# Side-chain edits at a nanobody interface with a DUF4326 protein

The site on the DUF4326 domain-containing protein from a Caulobacteraceae bacterium posed a problem of mixed chemistry. Built almost entirely from loops, it placed lysine and arginine side chains among prolines, aromatic rings and exposed backbone. A binder had to cover the nonpolar surfaces without depriving the polar groups of partners.

Target sequence: MHDKTTVVHNKKTPYEIYIGRPSKWGNPFKVGIHGKRGECIELYRDWIHQPKQKELFDAAQKELKGKVLGCWCSPNPCHGDVLKEIVDSL

Starting nanobody (VHH) sequence: QVQLQESGGGLVQSGGSLRLSCAASRNISILVDVGWYRQAPGNQRELVASINNFDVTFYVDSVKGRFTISRDIAENTVYLQMNSLNPEDTAVYYCKGDYETPHERADYWGKGTQVTVSS

This is the structural model for those sequences.
């Protein structure tokens, strides 16, 4: 059984890696400034898949796979869901 | 605590330029977002431009192409370069810094600097 990457609220559940800002894992796109929540998540998805972000994308697969990720947003949808997709895909 | 101090406001003729500065009392890189807001008499305070720790910027439509937000980490300062000013830009301009860590979140506001654009 492969350990799955999970996203938890950093104040409610013990976690291994903080993925909020100002860490490199944070979402550059803020709800209320760059769009609604879903729009900011899709902006993040597009952004992290850009060639310019390859180093960060590769780091996510290497460093985050199978980890418990902490952020302020859980259980609301957030950029942590995108990171989870990247590291747990197939 | 972070203290923010705006400067660079003043009176300028329509078509003119001003550069606002927002100096932080601590390393500005700990602020996940810094924004310029403005408030004209009788109006609500509104976002004008912002820049975050990824250097991703935002501008409200009315200032795009005329205003540029930037930051200088070495000087602990965020700038707002305002070009092609018009009377509708007249307002008190405020700097807001957002602080966020795994343990706490806080917002800090400067006291504001007046920008007045004469016709």
């Amino acid at each position: 059984m492969h350990d799955k990457t999970t996203v938890v609220h950093n104040k409610k559940t013990p976690y291994e890696i903080y993925i909020g800002r100002p860490s490199k894992w944070g979402n550059p796109f803020k709800v209320g400034i760059h769009g609604k929540r879903g729009e900011c998540i899709e902006l993040y998805r597009d952004w992290i898949h850009q060639p310019k972000q390859k180093e960060l994308f590769d780091a996510a697969q290497k460093e985050l796979k199978g980890k418990v990720l902490g952020c302020w947003c859980s259980p609301n949808p957030c950029h942590g869901d995108v990171l989870k997709e990247i590291v747990d895909s197939l | 605590q972070v203290q923010l101090q705006e400067s660079g406001g003043g009176l300028v003729q329509s078509g003119g330029s001003l550069r606002l500065s927002c100096a932080a009392s601590r390393n500005i890189s700990i602020l996940v977002d810094v924004g310029w807001y403005r408030q004209a008499p009788g109006n609500q305070r509104e976002l004008v431009a912002s820049i975050n720790n990824f250097d991703v910027t935002f501008y409200v439509d009315s200032v795009k192409g005329r205003f540029t937000i930037s930051r200088d980490i070495a000087e602990n300062t965020v700038y707002l370069q305002m070009n092609s000013l018009n009377p509708e830009d007249t307002a008190v301009y405020y700097c807001k810094g957002d602080y966020e860590t795994p343990h706490e979140r806080a917002d800090y506001w400067g006291k504001g600097t007046q920008v007045t654009v004469s016709s």

All structures and effects were computed rather than measured, with each effect reflecting how a prediction model scored the interface. Residues were numbered sequentially along each chain, without an antibody numbering scheme.

In the starting model, the binder's CDR1 lay against target Arg21 and Pro22, while CDR2 extended from there to target Pro28, Phe29, Ile33 and Trp47. CDR3 reached target Asn10, Tyr18, Lys30 and Trp72. Each round applied one edit to the best design so far.

## Round 1: N52E

Binder Asn52 in CDR2, which hydrogen-bonded to the backbone of target Pro28, became glutamate. The modelled interface deteriorated, and the edit was dropped. Glu52 rested against the proline without the hydrogen bond, while binder Asn53 and Phe54 lost contact with target Pro22 and Arg21, respectively. A longer side chain lacking the amide donor probably unsettled the loop.

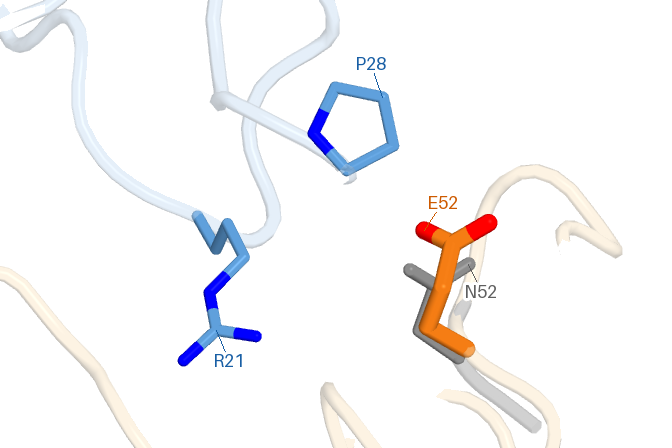
N52E beside target Arg21 and Pro28, with the old side chain in gray, the new one in orange and target residues in blue. Dashes in these pictures mark polar contacts in a single prediction; the text counts only contacts that most of the models share.

## Round 2: H103Y

Tyrosine replaced binder His103, a CDR3 residue that grazed target Lys11 and Trp72. Predicted binding was essentially unchanged, so histidine stayed. Tyr103 made a backbone hydrogen bond to target Lys11, but this added contact brought no evident benefit.

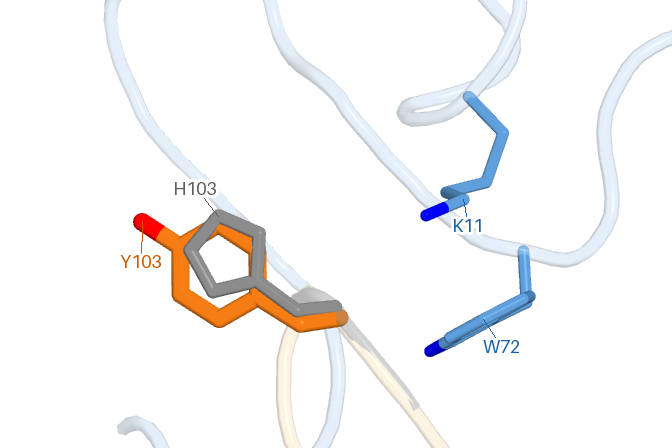
H103Y with target Lys11 and Trp72.

## Round 3: N52D

Binder Asn52, the partner of the target Pro28 backbone, was changed to aspartate. The calculation strongly disfavored the edit, which was discarded. The nanobody could no longer be placed reliably, leaving no contacts to interpret. Because aspartate closely matches asparagine in size, the lost donor or the added charge was the likely cause.

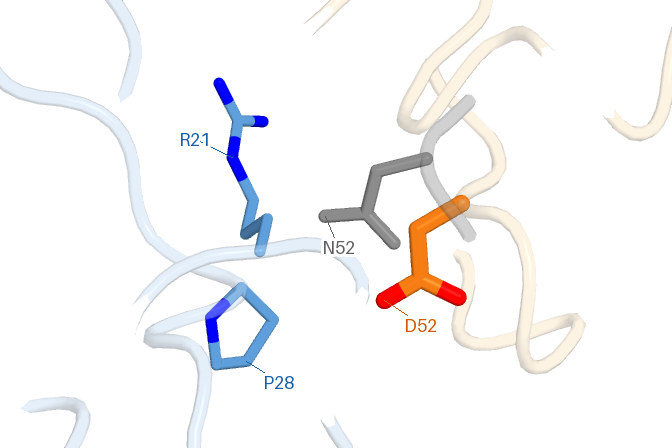
N52D near target Arg21 and Pro28.

## Round 4: V32L

In CDR1, binder Val32 lay against target Arg21 and Pro22 and was enlarged to leucine. The variant scored about level with the best design so far and was not retained. Leu32 covered the same residues, although binder Asn53 no longer nestled against target Pro22. There appeared to be room for the extra carbon but no reward for it.

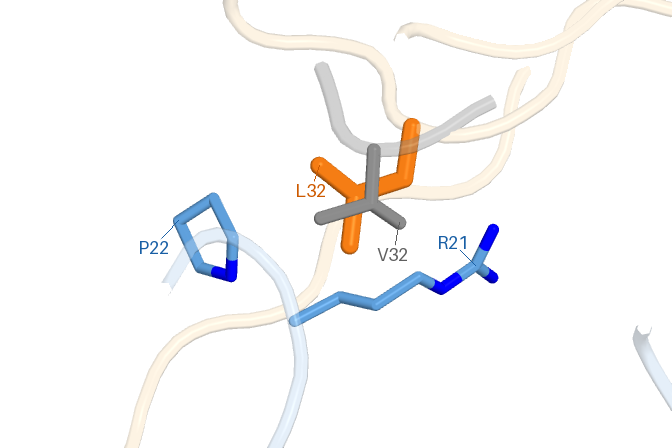
V32L with target Arg21 and Pro22.

## Round 5: D98V

Binder Asp98 in CDR3, which formed a salt bridge with target Lys30, became valine. Predicted binding was reduced, and aspartate was kept. Val98 found no consistent partner on the target, and packing between binder Asn53 and target Pro22 also lapsed. Loss of the charge pair was the simplest explanation.

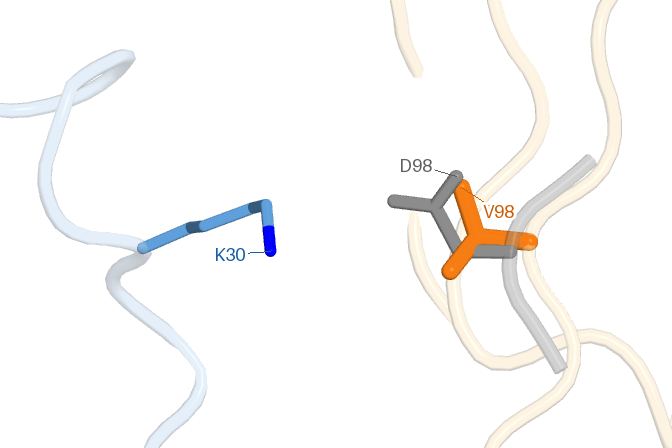
D98V and target Lys30.

## Round 6: N53D

Aspartate replaced binder Asn53, a CDR2 residue that leaned on target Pro22 and hydrogen-bonded to its backbone. The modelled interface improved, making this the best design so far. Asp53 exchanged the proline contacts for a salt bridge with target Arg21, and binder Val32 gained a backbone hydrogen bond to that arginine. Already paired with binder Asp33, the arginine plausibly accommodated a second carboxylate because its guanidinium group offers donors in several directions.

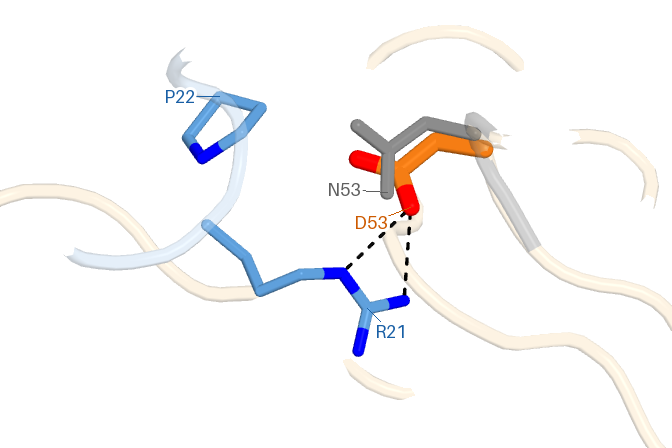
N53D beside target Arg21 and Pro22.

## Round 7: P102Y

Binder Pro102 in CDR3, which contacted target Tyr18 and made a backbone hydrogen bond to target Asn10, was changed to tyrosine. The calculation showed no clear preference, and proline remained. Tyr102 preserved both interactions, while binder Thr101 gained a backbone hydrogen bond to target Tyr18. The contacts at this position apparently did not require the proline ring.

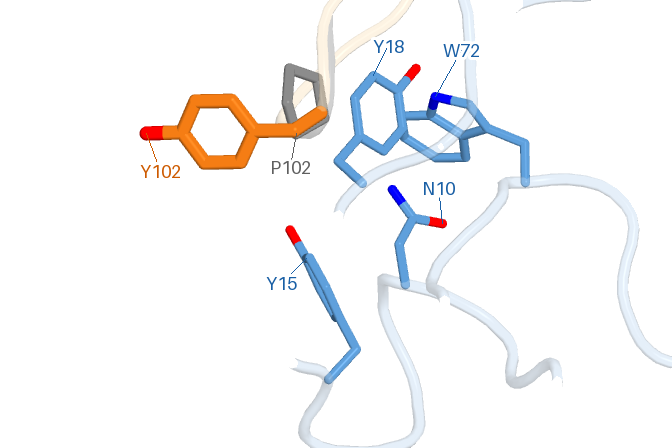
P102Y among target Asn10, Tyr15, Tyr18 and Trp72.

## Round 8: T101V

Valine was substituted for binder Thr101, which linked CDR3 to target Trp72 through a backbone hydrogen bond. The variant scored below the best design so far and was set aside. Val101 only brushed target Tyr18, Pro22 and Trp72. Binder Glu100 gained a hydrogen bond to the tryptophan, but binder His103 lost a backbone hydrogen bond that it had by then formed with target Lys11. Since valine resembles threonine in shape, the hydroxyl may have helped hold the loop in position for its backbone contacts.

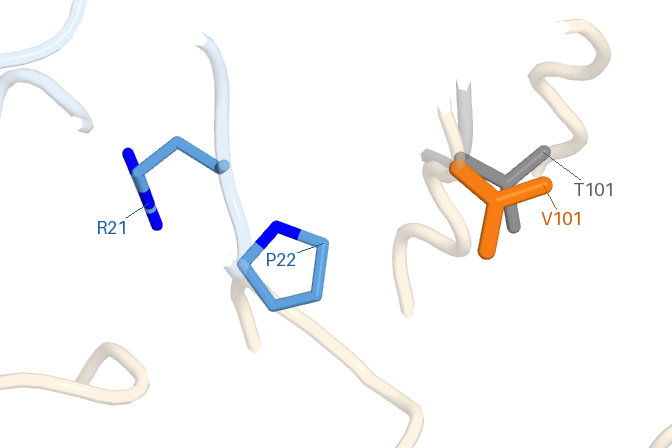
T101V with target Arg21 and Pro22.

## Round 9: D53I

Binder Asp53, salt-bridged to target Arg21, became isoleucine. Predicted binding stayed about the same, and aspartate was retained. Ile53 settled against target Pro22, binder Val56 met target Phe29, and binder Glu100 formed a salt bridge with target Arg21. These gains may have offset the loss of the original charge pair and of the links from binder Val32, Asp33 and Phe54 to target Arg21 (the backbone hydrogen bond), Lys30 and Trp47, respectively.

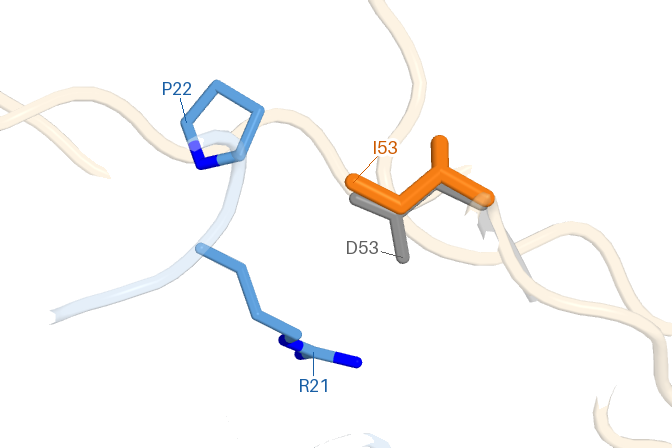
D53I near target Arg21 and Pro22.

## Round 10: S50R

Binder Ser50 in CDR2, in marginal contact with target Ile33, was replaced by arginine. The edit was disfavored by the calculation and dropped. Arg50 lay against the isoleucine but brought positive charge close to target Lys30, which lost its salt bridges with binder Asp33 and Asp98. Binder framework residue Leu47 also parted from target Ile33, although binder Val56 gained contact with target Phe29. Repulsion and crowding probably outweighed the new packing.

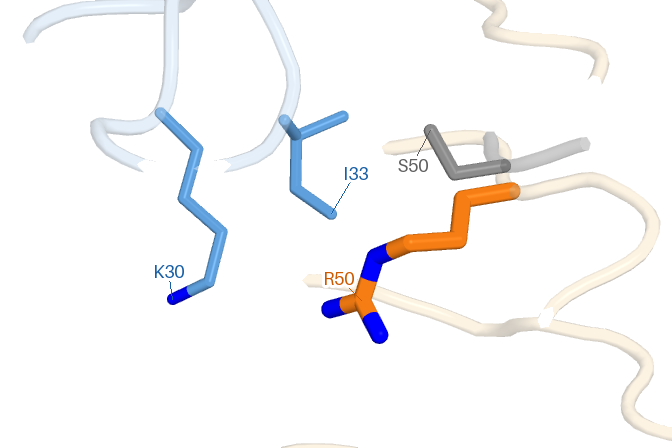
S50R with target Lys30 and Ile33.

## Round 11: N52Y

Tyrosine took the place of binder Asn52, whose hydrogen bond reached the target backbone at Pro28. The variant scored far below the best design so far and was discarded. The prediction gave no dependable arrangement of the complex. A bulky ring presumably could not reproduce the compact amide's interaction, although no contacts were available to confirm this.

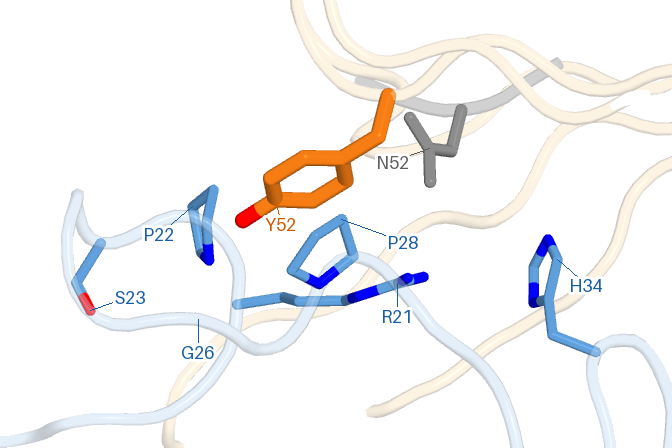
N52Y amid target Arg21, Pro22, Ser23, Gly26, Pro28 and His34.

## Round 12: F58V

Binder Phe58 in CDR2, then resting on target Ile33 and His34, was changed to valine. The modelled interface was about equally favorable, and phenylalanine stayed. Val58 kept both contacts. Binder Asp33 and Glu100 gained packing with target Ile33 and Arg21, respectively, while binder Phe54 lost contact with target Gly26. A smaller hydrophobic side chain seemed sufficient here.

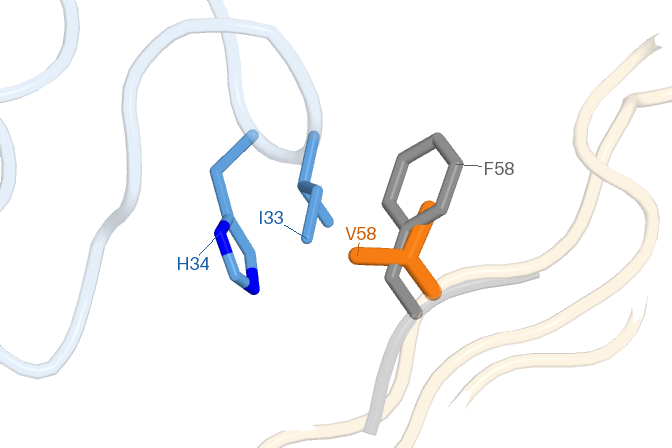
F58V beside target Ile33 and His34.

## Round 13: V56I

Isoleucine replaced binder Val56, a CDR2 residue that at this stage only skimmed target Pro28, Phe29 and His34. Predicted binding improved, and the edit was carried forward with N53D. Ile56 packed against target Pro28 and Phe29, and binder Glu100 gained packing against target Arg21. The additional carbon probably closed a gap over this nonpolar patch while preserving valine's branched shape.

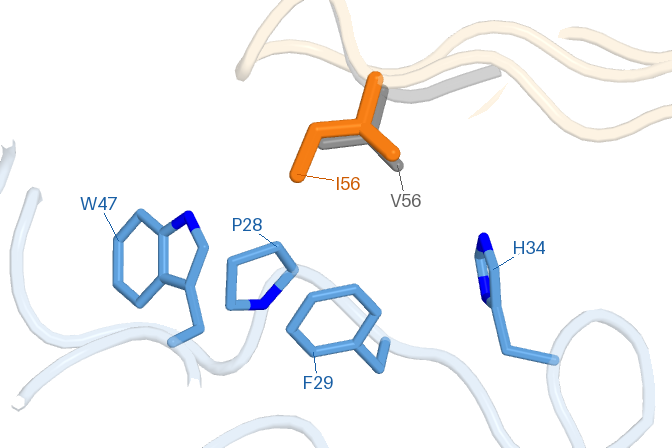
V56I with target Pro28, Phe29, His34 and Trp47.

## Round 14: D53T

Binder Asp53, still paired with target Arg21, became threonine. The modelled interface deteriorated, so aspartate remained. Thr53 made no lasting contact with the target. Binder Val32 lost its backbone hydrogen bond to target Arg21, and binder Asp33 its salt bridge to target Lys30. Binder Glu100 paired with the arginine but gave up its hydrogen bond to target Tyr18. Unlike isoleucine, threonine apparently supplied no packing to compensate for the missing carboxylate.

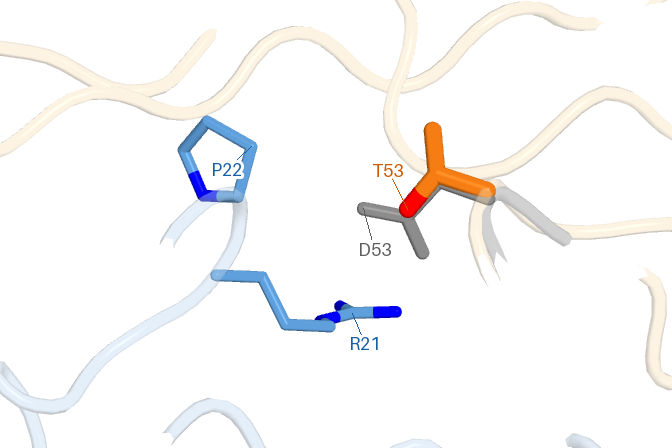
D53T with target Arg21 and Pro22.

## Round 15: H103Y

Binder His103, now making a backbone hydrogen bond to target Lys11, was changed to tyrosine in the N53D+V56I design. The two versions scored about equally, and histidine was kept. Tyr103 made only glancing contact with target Lys11 and Trp72. The hydrogen bond had thus appeared in round 2 and disappeared here without clear effect, suggesting that it contributed little.

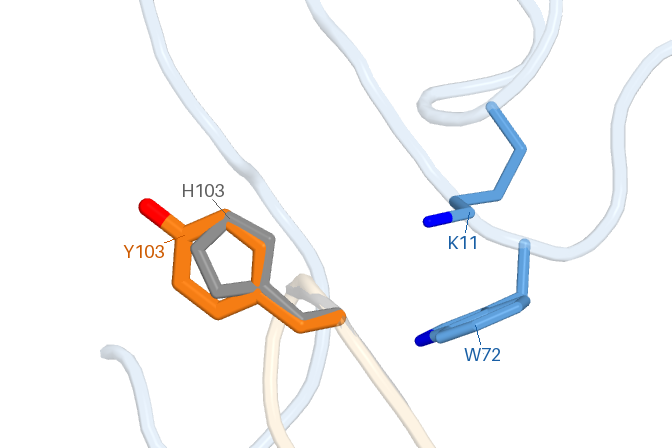
H103Y near target Lys11 and Trp72.

## Round 16: V32A

Alanine replaced binder Val32, which covered target Arg21 and Pro22 and made a backbone hydrogen bond to the arginine. Predicted binding was reduced, and the edit was not kept. Ala32 maintained both interactions with the arginine but no longer reached the proline. Together with the tolerated leucine, this suggested a need for enough nonpolar bulk to span both target residues.

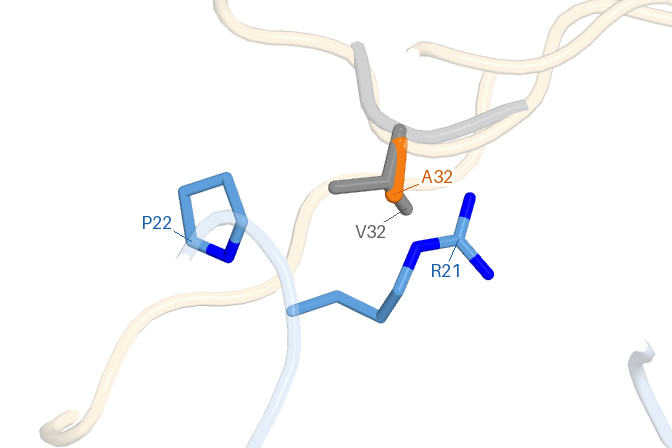
V32A beside target Arg21 and Pro22.

## Round 17: E100F

Binder Glu100 in CDR3, which hydrogen-bonded to target Tyr18 and lay along target Arg21 and Trp72, became phenylalanine. The modelled interface deteriorated sharply, and glutamate was retained. Phe100 lacked the hydrogen bond and sat only loosely near target Arg21, Pro22, Lys30 and Trp72. Despite the aromatic neighbors, a flexible acid probably suited this positively charged region better than a rigid ring.

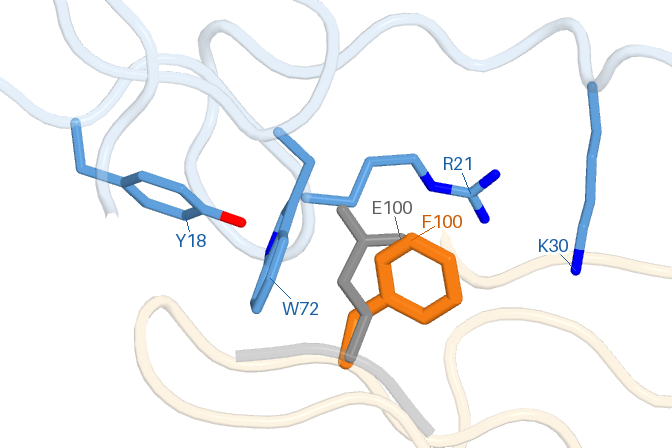
E100F among target Tyr18, Arg21, Lys30 and Trp72.

## Round 18: N52T

Binder Asn52, hydrogen-bonded to the backbone of target Pro28, was exchanged for threonine. Predicted binding was greatly reduced, and asparagine stayed. Thr52 made only faint contact with target Arg21, Pro28 and His34. Target Arg21 lost its salt bridge with binder Asp33 and its packing with binder Glu100, and binder Ser50 drew away from target Ile33. Neutral polarity alone was evidently insufficient, perhaps because the shorter, branched side chain lacked the amide's reach.

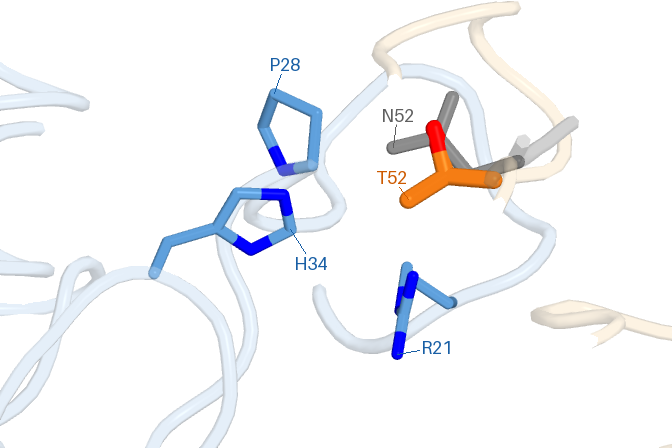
N52T with target Arg21, Pro28 and His34.

## Round 19: D53F

Phenylalanine replaced binder Asp53, a salt-bridge partner of target Arg21. The edit was heavily disfavored by the calculation and discarded. Phe53 spread over target Arg21, Pro22 and Gly26. Binder Phe54 and Ile56 gained contacts with target Lys24 and Trp47, respectively, and binder Glu100 paired with the arginine. However, binder Asp33 lost its salt bridges to both target Arg21 and Lys30, and binder Val32 lost its backbone hydrogen bond. The ring probably disrupted the polar network more than its added packing could repay.

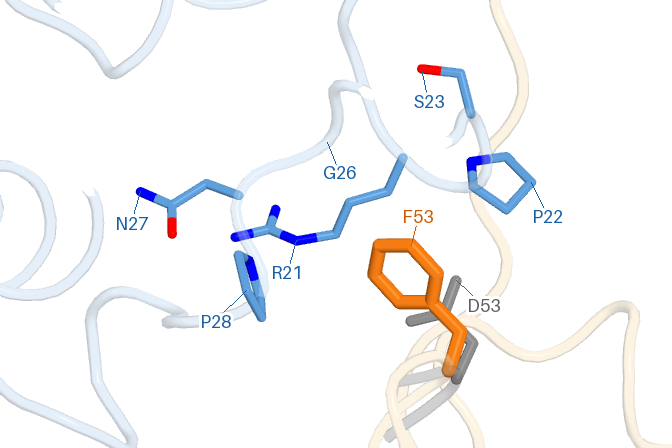
D53F amid target Arg21, Pro22, Ser23, Gly26, Asn27 and Pro28.

## The resulting design: N53D+V56I

The best design overall carried N53D+V56I, both in CDR2. It scored far above the starting nanobody, and its interface was predicted with confidence.

Final sequence: QVQLQESGGGLVQSGGSLRLSCAASRNISILVDVGWYRQAPGNQRELVASINDFDITFYVDSVKGRFTISRDIAENTVYLQMNSLNPEDTAVYYCKGDYETPHERADYWGKGTQVTVSS

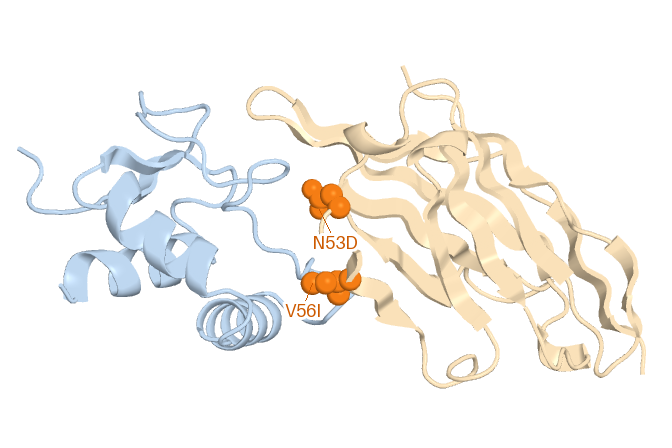
The final complex, with the target in pale blue, the binder in pale orange and the side chains changed by N53D+V56I as orange spheres.

The predictions favored a binder that surrounded target Arg21 and Lys30 with acidic side chains. Binder Asp33 bridged both, Asp53 paired with the arginine and Asp98 with the lysine, while Glu100 lay along the arginine and hydrogen-bonded to target Tyr18. Binder position 53 also accepted isoleucine, but not threonine or phenylalanine. The most consistent preference was for binder Asn52 against the target Pro28 backbone, where every replacement tried was disfavored. Threonine was likewise preferred to valine at binder position 101.

Around this polar center, the calculation favored nonpolar side chains large enough to reach their partners: valine or leucine at binder position 32 over target Pro22, and isoleucine at 56 over target Pro28 and Phe29. Binder positions 58, 102 and 103 tolerated the substitutions tried, while Phe54 made contacts but was never varied. The changes to avoid, according to the predictions, were replacing binder Asn52, adding positive charge beside target Lys30, shrinking binder Val32, putting valine at binder position 98 or 101, and exchanging the acids around target Arg21 for aromatic rings.